An isoleucine, flanked by a proline and an aspartate, sits in a loop of the target, a bacterial S-adenosylhomocysteine hydrolase or one domain of it. A 73-residue minibinder was varied against this protein. All structures and changes in binding came from computation, not measurement.

Target sequence: MKKLQETLLFKMSSRIRRKRNDVLVRQDFLDLGGYDQVGRCLLRLVKEGTLIKIGQGIYVRATLSPIDARPSLPKSLNSLVLEALKKLDIPTGPTAMEIKYNAGNTTQVPTGRVIGVRKRVRRRIGFSGYSMRFEHAD

Starting binder: SESDEAELKELMRKTIQAPKEERRRYLLEFLSLARRAIARDGSEELRSKVRREFLQIKIQTDDDVPEPISLPQ

Here is the predicted structure of the unmutated complex.
């Protein structure tokens, strides 16, 4: 039992190192092990600092902070959530503010704290007490 | 120092609020000052504060920020 979990952990770690995308979902590993076994390994990888959990079943590959060498997001949370939504087959589009900014109709810079989505997002996605906000995009 | 900390906080604010084309420049200035401030002080309090500020940049912006240059251990 313990030996099989260490083998699964090794296989998952190897896959994480090889993947180009920073966002990983549980489905990315279900060919390697069962749902509960993969879940326990993901939790362990989060505790070890290899992954950061940003939502239910949504993880990102951690990078070392240039400041204190602790686990940190590899890129902006906005970019990571966009990758996650793509993996979840949730189409995105520009927010109303992004449309205005790109058209030159405002000088206010969009901050990326809201993501335009074309389908309902059913799970909370965020980090460190912050939840990404979503607005409908046509 | 308090001067470094105040400047770091301001650079964080500028990075978050700047036009997209300027965010990389402010982030690089933030990282440069952070490295120098840590080299002068090195306290865990300063490192923790700077780490939290860098995280706020990653949480509150929508651009891919350059991956940081590794700091000496």
């Amino acid at each position: 039992m313990k030996k099989l979990q260490e083998t699964l952990l090794f296989k998952m770690s190897s896959r994480i190192r090889r993947k180009r995308n920073d966002v990983l979902v549980r489905q990315d590993f279900l060919d390697l092990g069962g749902y509960d076994q993969v879940g326990r390994c993901l939790l362990r990888l989060v505790k070890e600092g290899t992954l950061i959990k940003i939502g239910q079943g949504i993880y990102v590959r951690a990078t070392l902070s240039p400041i204190d060498a602790r686990p940190s997001l590899p890129k902006s949370l906005n970019s990571l959530v966009l990758e996650a939504l793509k993996k979840l087959d949730i189409p995105t589009g520009p927010t109303a503010m992004e449309i205005k900014y790109n058209a030159g109709n405002t000088t206010q810079v969009p901050t990326g704290r809201v993501i335009g989505v074309r389908k309902r997002v059913r799970r909370r996605i965020g980090f460190s007490g912050y939840s990404m906000r979503f607005e409908h995009a046509d | 120092s308090e001067s470094d900390e105040a400047e770091l906080k301001e650079l964080m604010r500028k990075t978050i609020q700047a036009p997209k084309e300027e965010r990389r420049r402010y982030l690089l200035e933030f990282l440069s000052l952070a490295r120098r401030a840590i080299a002068r002080d090195g306290s865990e309090e300063l490192r923790s504060k700077v780490r939290r500020e860098f995280l706020q940049i990653k949480i509150q912006t929508d651009d891919d920020v350059p991956e940081p240059i590794s700091l000496p251990q």

Each mutant was made from, and compared with, the best design so far, called the parent. The starting binder had no reliably modelled position on the target.

## Mutant 1: A18E, E44A, D62T

The binder's Ala18 and Asp62 lay in loops and Glu44 in helix 3, none with assignable contacts. Together the changes were predicted to destabilize the complex. The binding position remained uncertain, so no contact explained the loss.

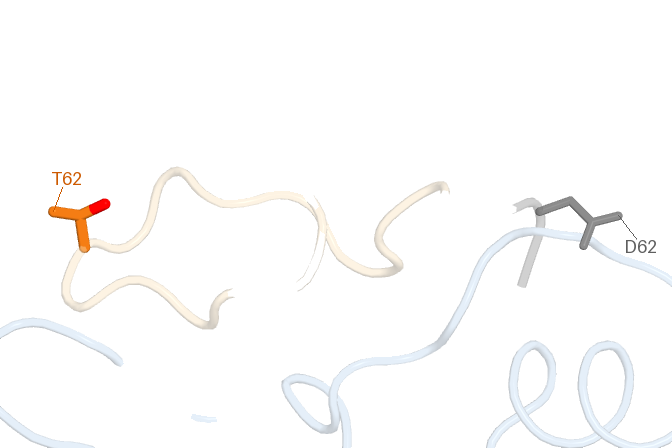
D62T, with the old binder overlaid on the new pose and no target residue near enough to draw; close-ups show old side chains gray, new ones orange and target residues blue. Only one of the repeated predictions is pictured each time, with dashes for its possible hydrogen bonds; some don't hold up in repeat predictions, and the text doesn't count them.

## Mutant 2: F30Y, T61V, P68K

These changes fell in the binder's helix 2, a loop and helix 4, again without known contacts. The mutant was expected to bind worse. It too lacked a dependable pose and was dropped.

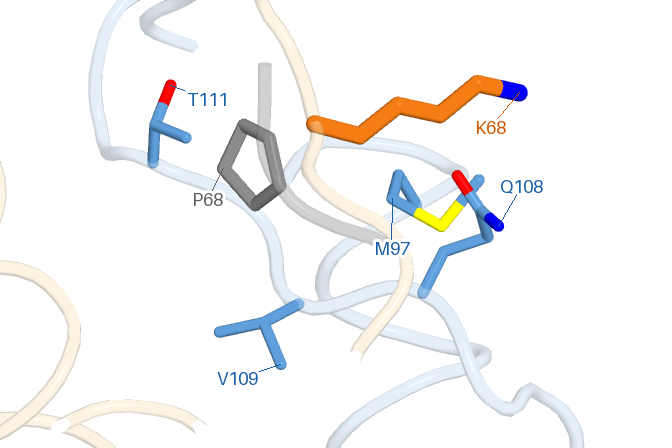
P68K, with the old binder overlaid on the new pose, near target Met97, Gln108, Val109 and Thr111.

## Mutant 3: L31I

Leu31, in binder helix 2, had no defined partner. Isoleucine brought a predicted gain and was kept. A credible pose emerged, with Ile31 against target Pro66 and Ile67. Branching nearer the backbone may have suited this nonpolar pair.

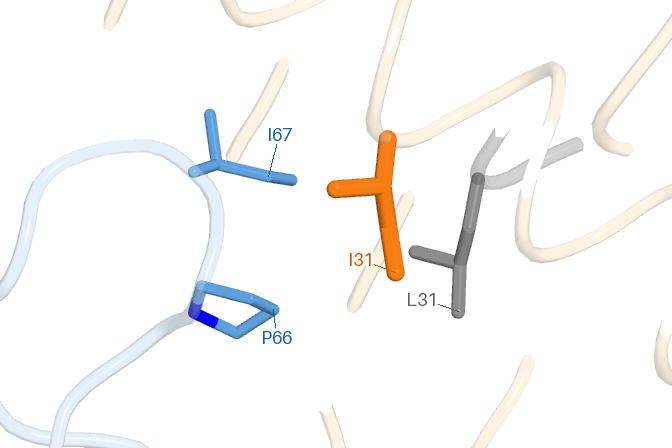
L31I beside target Pro66 and Ile67.

## Mutant 4: V50A

Val50, in binder helix 3, rested on target Ile67. Given alanine, the binder was predicted to bind better, and the change was retained. Ala50 only grazed Ile67, but binder Arg51 now reached target Asp68, and Leu55 reached target Leu73. The smaller side chain perhaps let the helix settle closer.

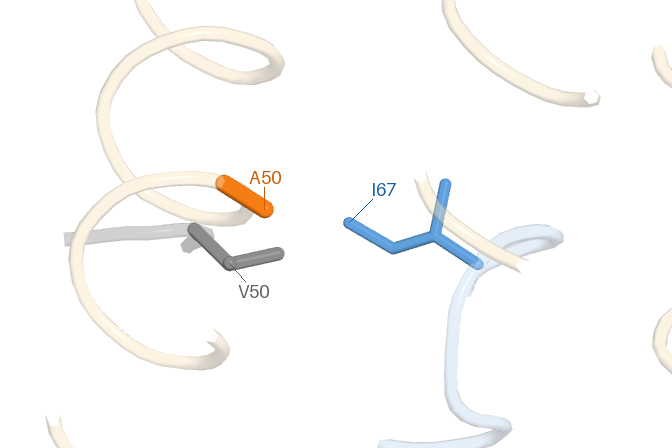
V50A beside target Ile67.

## Mutant 5: I59Q, D62G

Binder Ile59 lay against target Leu77 and Tyr130, while Asp62 touched target Asn78 and Gly112, near the like-charged Glu98. Prediction placed the mutant far below the parent. No reliable pose survived. Lost nonpolar contact or a floppier loop could have been responsible.

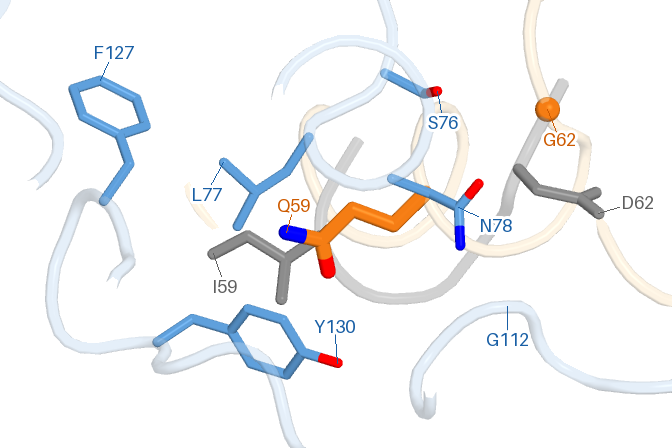
I59Q and D62G among target Leu77, Asn78, Gly112 and Tyr130.

## Mutant 6: I31V, A34I, R47S

Binder Ile31 touched target Pro66 and Ile67, Ala34 touched Ile67, and Arg47 formed a salt bridge with target Asp68 near Arg70. The changes were predicted to destabilize the complex severely. The pose became uncertain, possibly because the surface around Ile67 was reshaped just as a charge pair was removed.

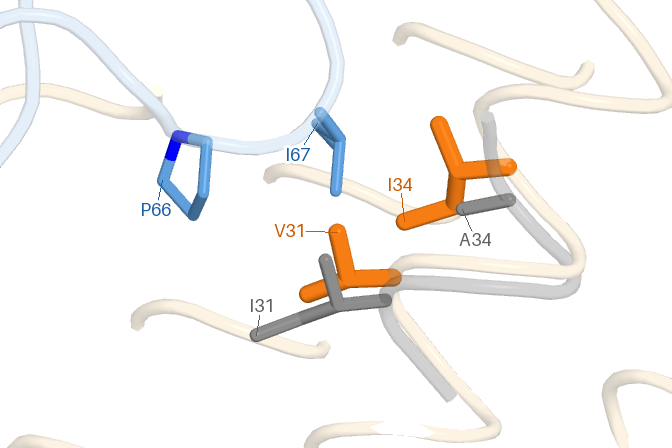
I31V and A34I, overlaid on the parent's pose, beside target Pro66 and Ile67.

## Mutant 7: R51H, I69L

Binder Arg51 paired with target Asp68 but also lay against the positive Arg70; Ile69, in binder helix 4, had no stable partner. The modelled interface bound better, and both changes were carried forward. His51 stayed against Arg70 without the salt bridge, and Leu69 brushed target Pro66. Reduced repulsion may have helped, but the two effects were not separated.

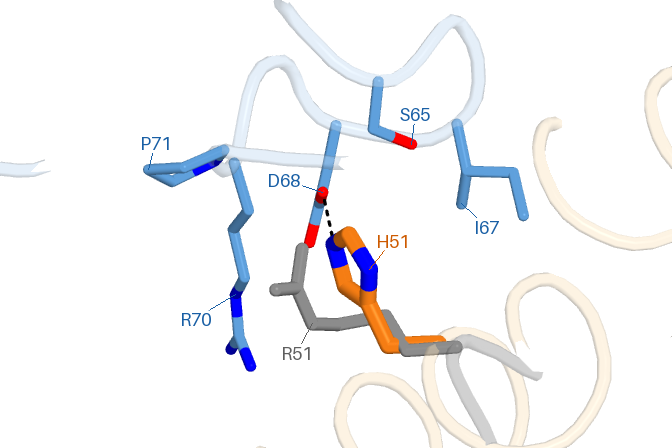
R51H near target Asp68 and Arg70.

## Mutant 8: H51R, F54E, P66Q

Binder His51 touched target Arg70, Phe54 covered target Pro66 and Ile67, and the binder's own Pro66 made no lasting contact. The set was a predicted gain and became the parent. Arg51 regained the Asp68 salt bridge and hydrogen-bonded to the backbone of target Pro71, now without crowding Arg70. Glu54 hydrogen-bonded to target Ser65 while still touching Ile67, and Gln66 remained free. The value of arginine at 51 thus seemed to depend on its surroundings.

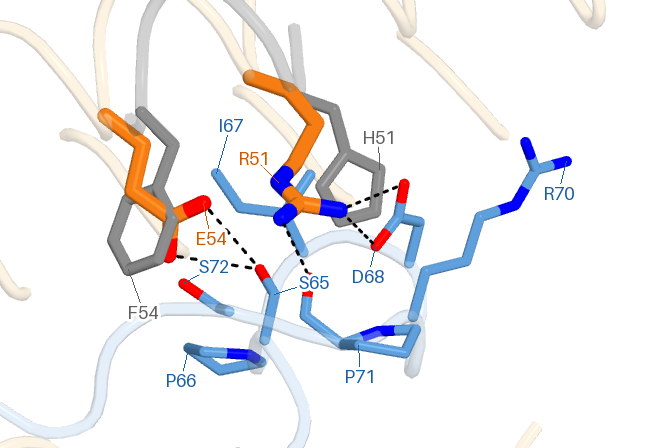
H51R and F54E around target Ser65, Ile67, Asp68 and Pro71.

## Mutant 9: R13K, K58I, I59Q

Binder Arg13 had no steady partner, and Ile59 touched target Tyr130. Lys58 hydrogen-bonded to target Ser72 and the Leu73 backbone, and its main chain bonded to that of target Leu77. With these changes, much weaker binding was expected. The binder shifted: Ile58 met target Lys75 and Ser76, and Gln59 bonded to the Leu77 backbone. Losing polar and nonpolar anchors together probably unseated helix 3.

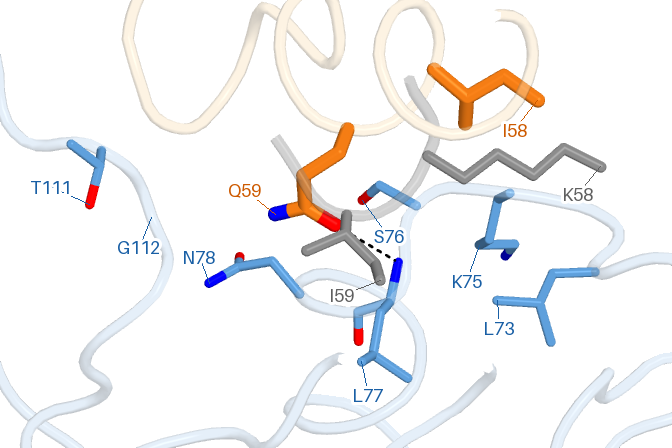
K58I and I59Q near target Leu73, Lys75, Ser76 and Leu77.

## Mutant 10: E21A, R52S, K58I

Binder Glu21 and Arg52 had no regular target contact, whereas Lys58 held target Ser72, Leu73 and Leu77. The mutant fell below the parent in prediction. Ile58 touched Leu73 and Ser76 and kept the main-chain bond to Leu77, but could not replace lysine's side-chain hydrogen bonds, a plausible cause.

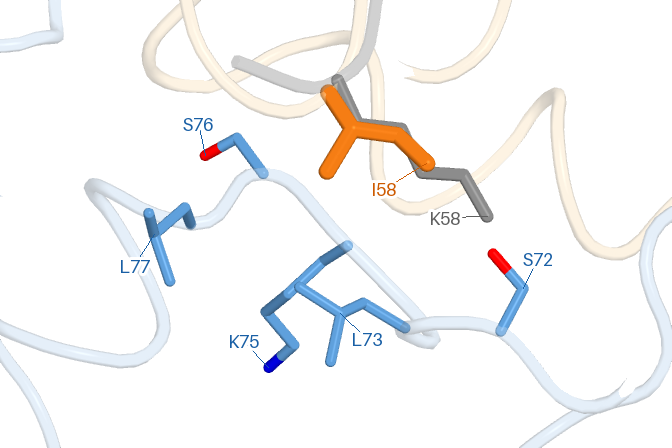
K58I near target Ser72, Leu73, Ser76 and Leu77.

## Mutant 11: I38L, I59Q

Binder Ile38 grazed target Ile67, and Ile59 rested on target Tyr130. The pair destabilized the modelled complex. Leu38 still made only light contact, while Gln59 bonded to the backbone of target Gly112 in a shifted pose, and binder Leu55 traded target Phe127 for Tyr130. The new hydrogen bond apparently did not repay the disturbed packing.

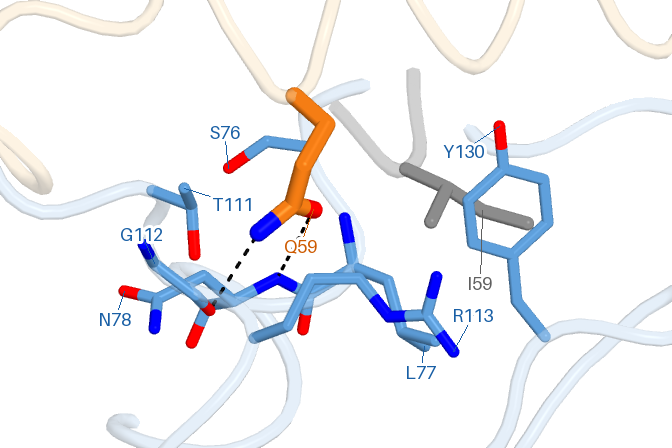
I59Q near target Gly112 and Tyr130.

## Mutant 12: E45K

Glu45, in binder helix 3, had no persistent target contact. The charge-reversed mutant was predicted to bind worse. Lys45 found no partner either. Elsewhere, binder Lys58 lost its bond to target Ser72 and Asp63 gained bonds to target Ser76, but the contacts gave no clear explanation.

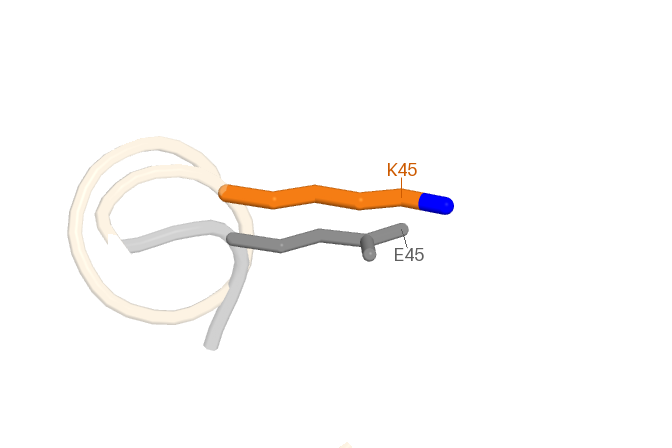
E45K, with no target residue near enough to draw.

## Mutant 13: K58I

This change alone replaced the binder lysine bonded to target Ser72 and Leu73. It was a computed loss for binding. Ile58 again kept nonpolar contact and the Leu77 main-chain bond, which suggested that the missing hydrogen bonds of the lysine's amino group mattered.

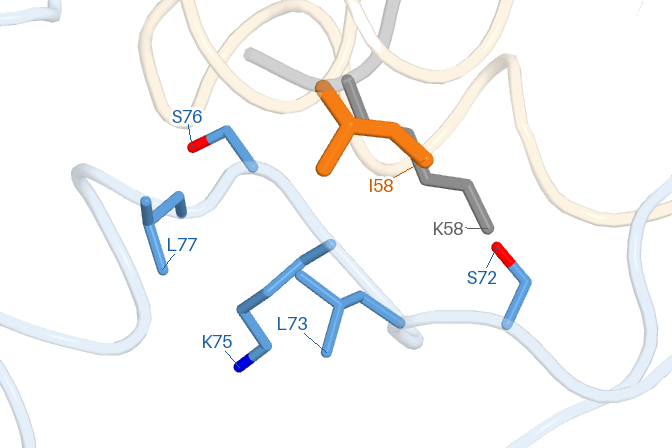
K58I beside target Ser72, Leu73, Ser76 and Leu77.

## Mutant 14: I59N

Binder Ile59 lay on the ring of target Tyr130. With asparagine there, the binder was expected to bind worse. Asn59 still touched Tyr130 and hydrogen-bonded to it and to the target's Asn78 backbone, but binder Lys58 lost its packing on Leu73 and its bond to Leu77. As with glutamine, an amide seemed a poor substitute for a hydrophobic side chain.

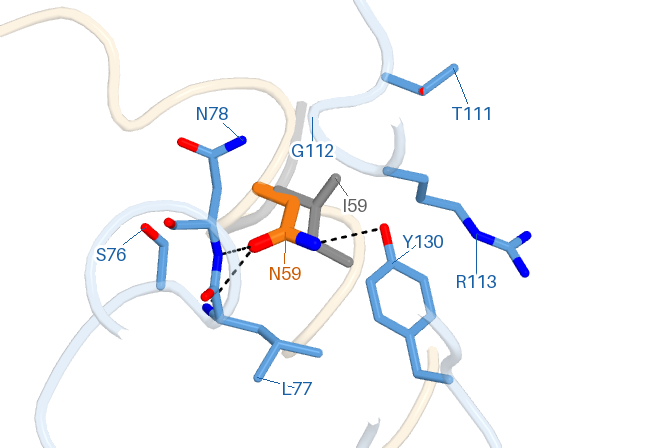
I59N, with the old binder overlaid on the new pose, near target Leu77, Asn78 and Tyr130.

## Mutant 15: R35W, K58Y, S70Y

Binder Arg35 lay along target Pro66 and Ile67, bonding to the Pro66 backbone; Lys58 held target Ser72, Leu73 and Leu77; and Ser70 had no steady partner. The prediction put this mutant far beneath the parent. No trustworthy pose remained, perhaps because bulky rings replaced two flexible hydrogen-bond donors.

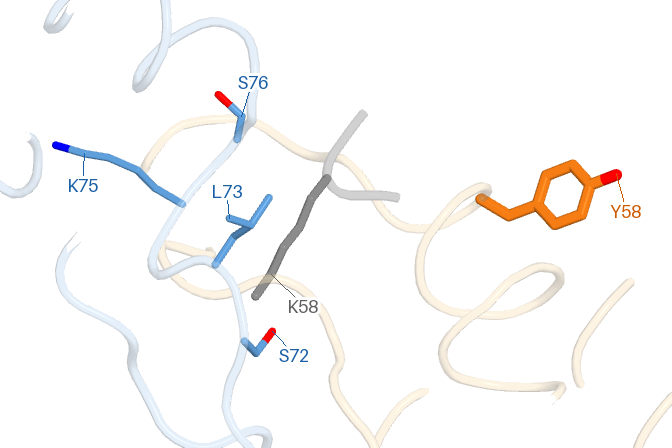
K58Y, overlaid on the parent's pose, near target Ser72, Leu73, Lys75 and Ser76.

## Mutant 16: I16L, F30L, E54Q

Binder Ile16 made no regular target contact, Phe30 and Glu54 touched target Ile67, and Glu54 also bonded to target Ser65. The changes greatly destabilized the predicted complex, and the binder could no longer be placed reliably. Less cover for Ile67 or a weaker bond to Ser65 may have contributed.

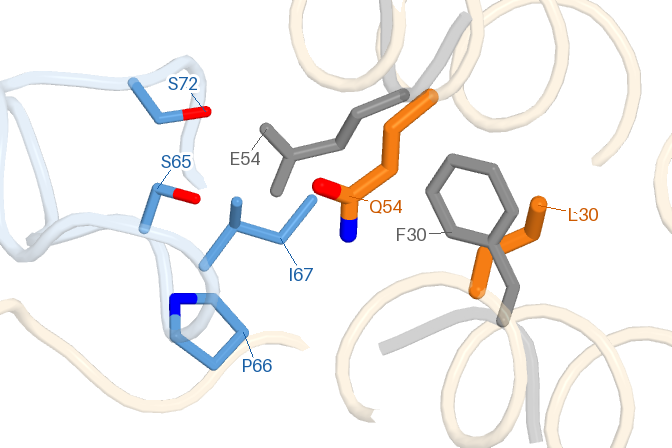
E54Q and F30L, overlaid on the parent's pose, near target Ser65 and Ile67.

## Mutant 17: F30W, I31F, Q60M

Binder Phe30 touched target Ile67, Ile31 touched target Pro66, and Gln60 hydrogen-bonded to target Arg113. The modelled interface bound far worse. Both new rings reached Ile67, but the pose moved and Met60 only skimmed target Thr111 and Arg113. Crowding or the lost hydrogen bond could have accounted for this.

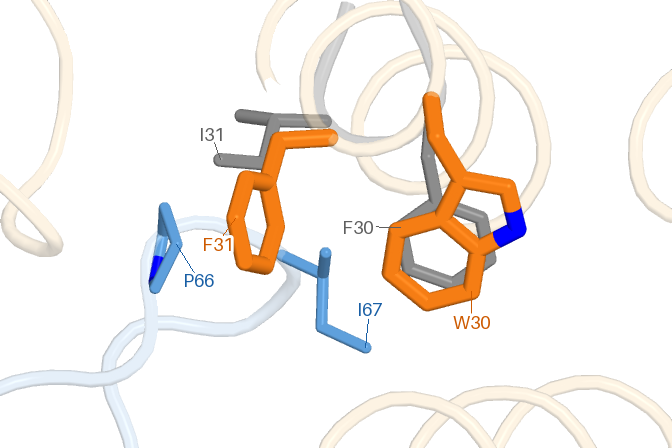
I31F and F30W beside target Pro66 and Ile67.

## Mutant 18: E2K, E10R, F30W

Glu2 and Glu10, in binder helix 1, had no stable target partners, and Phe30 rested on target Ile67. The changes were a predicted gain and were kept. Trp30 stayed on Ile67, binder Ile38 joined it, and Asp63 bonded to target Ser76, although Arg51 and Glu54 lost some packing. Tryptophan evidently fitted when Ile31 and Gln60 were retained, but its effect could not be separated from the charge reversals.

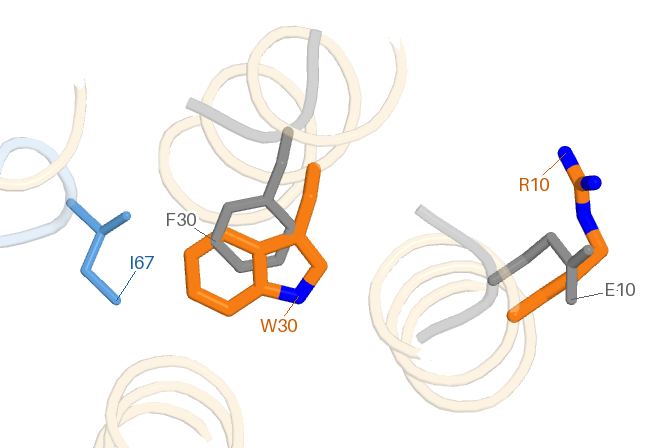
F30W and E10R, with target Ile67.

## What the target favored

Mutant 18 was the best design, with a confidently modelled interface and far better predicted binding than the start. It carried E2K, E10R, F30W, L31I, V50A, F54E, P66Q and I69L.

Final binder: SKSDEAELKRLMRKTIQAPKEERRRYLLEWISLARRAIARDGSEELRSKARREELQIKIQTDDDVQEPLSLPQ

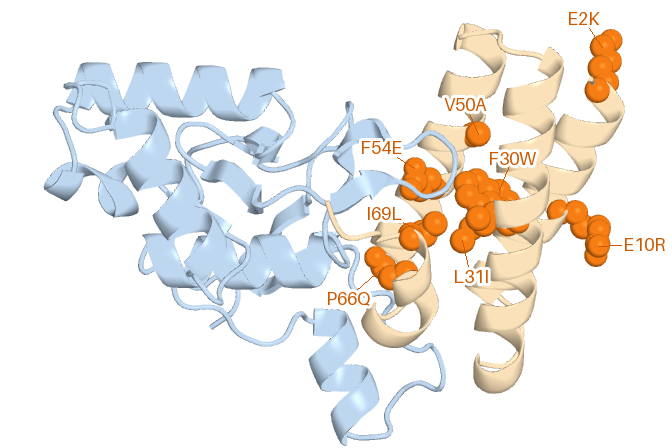
The final complex, with the target pale blue, the binder pale orange and side chains differing from the start as orange spheres.

The predictions favored a largely nonpolar cradle for target Pro66 and Ile67, built from an aromatic residue at binder position 30, isoleucine at 31, Ala34, Arg35 and Ile38, with a small residue at 50. Beside it, binder Glu54 bonded to target Ser65, and Arg51 and Glu44 formed salt bridges with target Asp68 and Arg70, respectively.

A second anchor called for lysine at binder position 58, bonded to the target backbone at Leu73 and Leu77, and hydrophobic residues at 55 and 59 against target Phe127 and Tyr130. In the final model, binder Asp63 and Gln66 also bonded to target Ser76, and the binder's tail lay along target Thr63 and Leu64, though these contacts were not tested singly.

The predictions argued against isoleucine at 58, amides at 59 and lysine at 45. Less certainly, because the changes came in groups, they also disfavored shrinking position 30, resizing 31 or 34, and replacing Arg35 or Gln60 with hydrophobic side chains.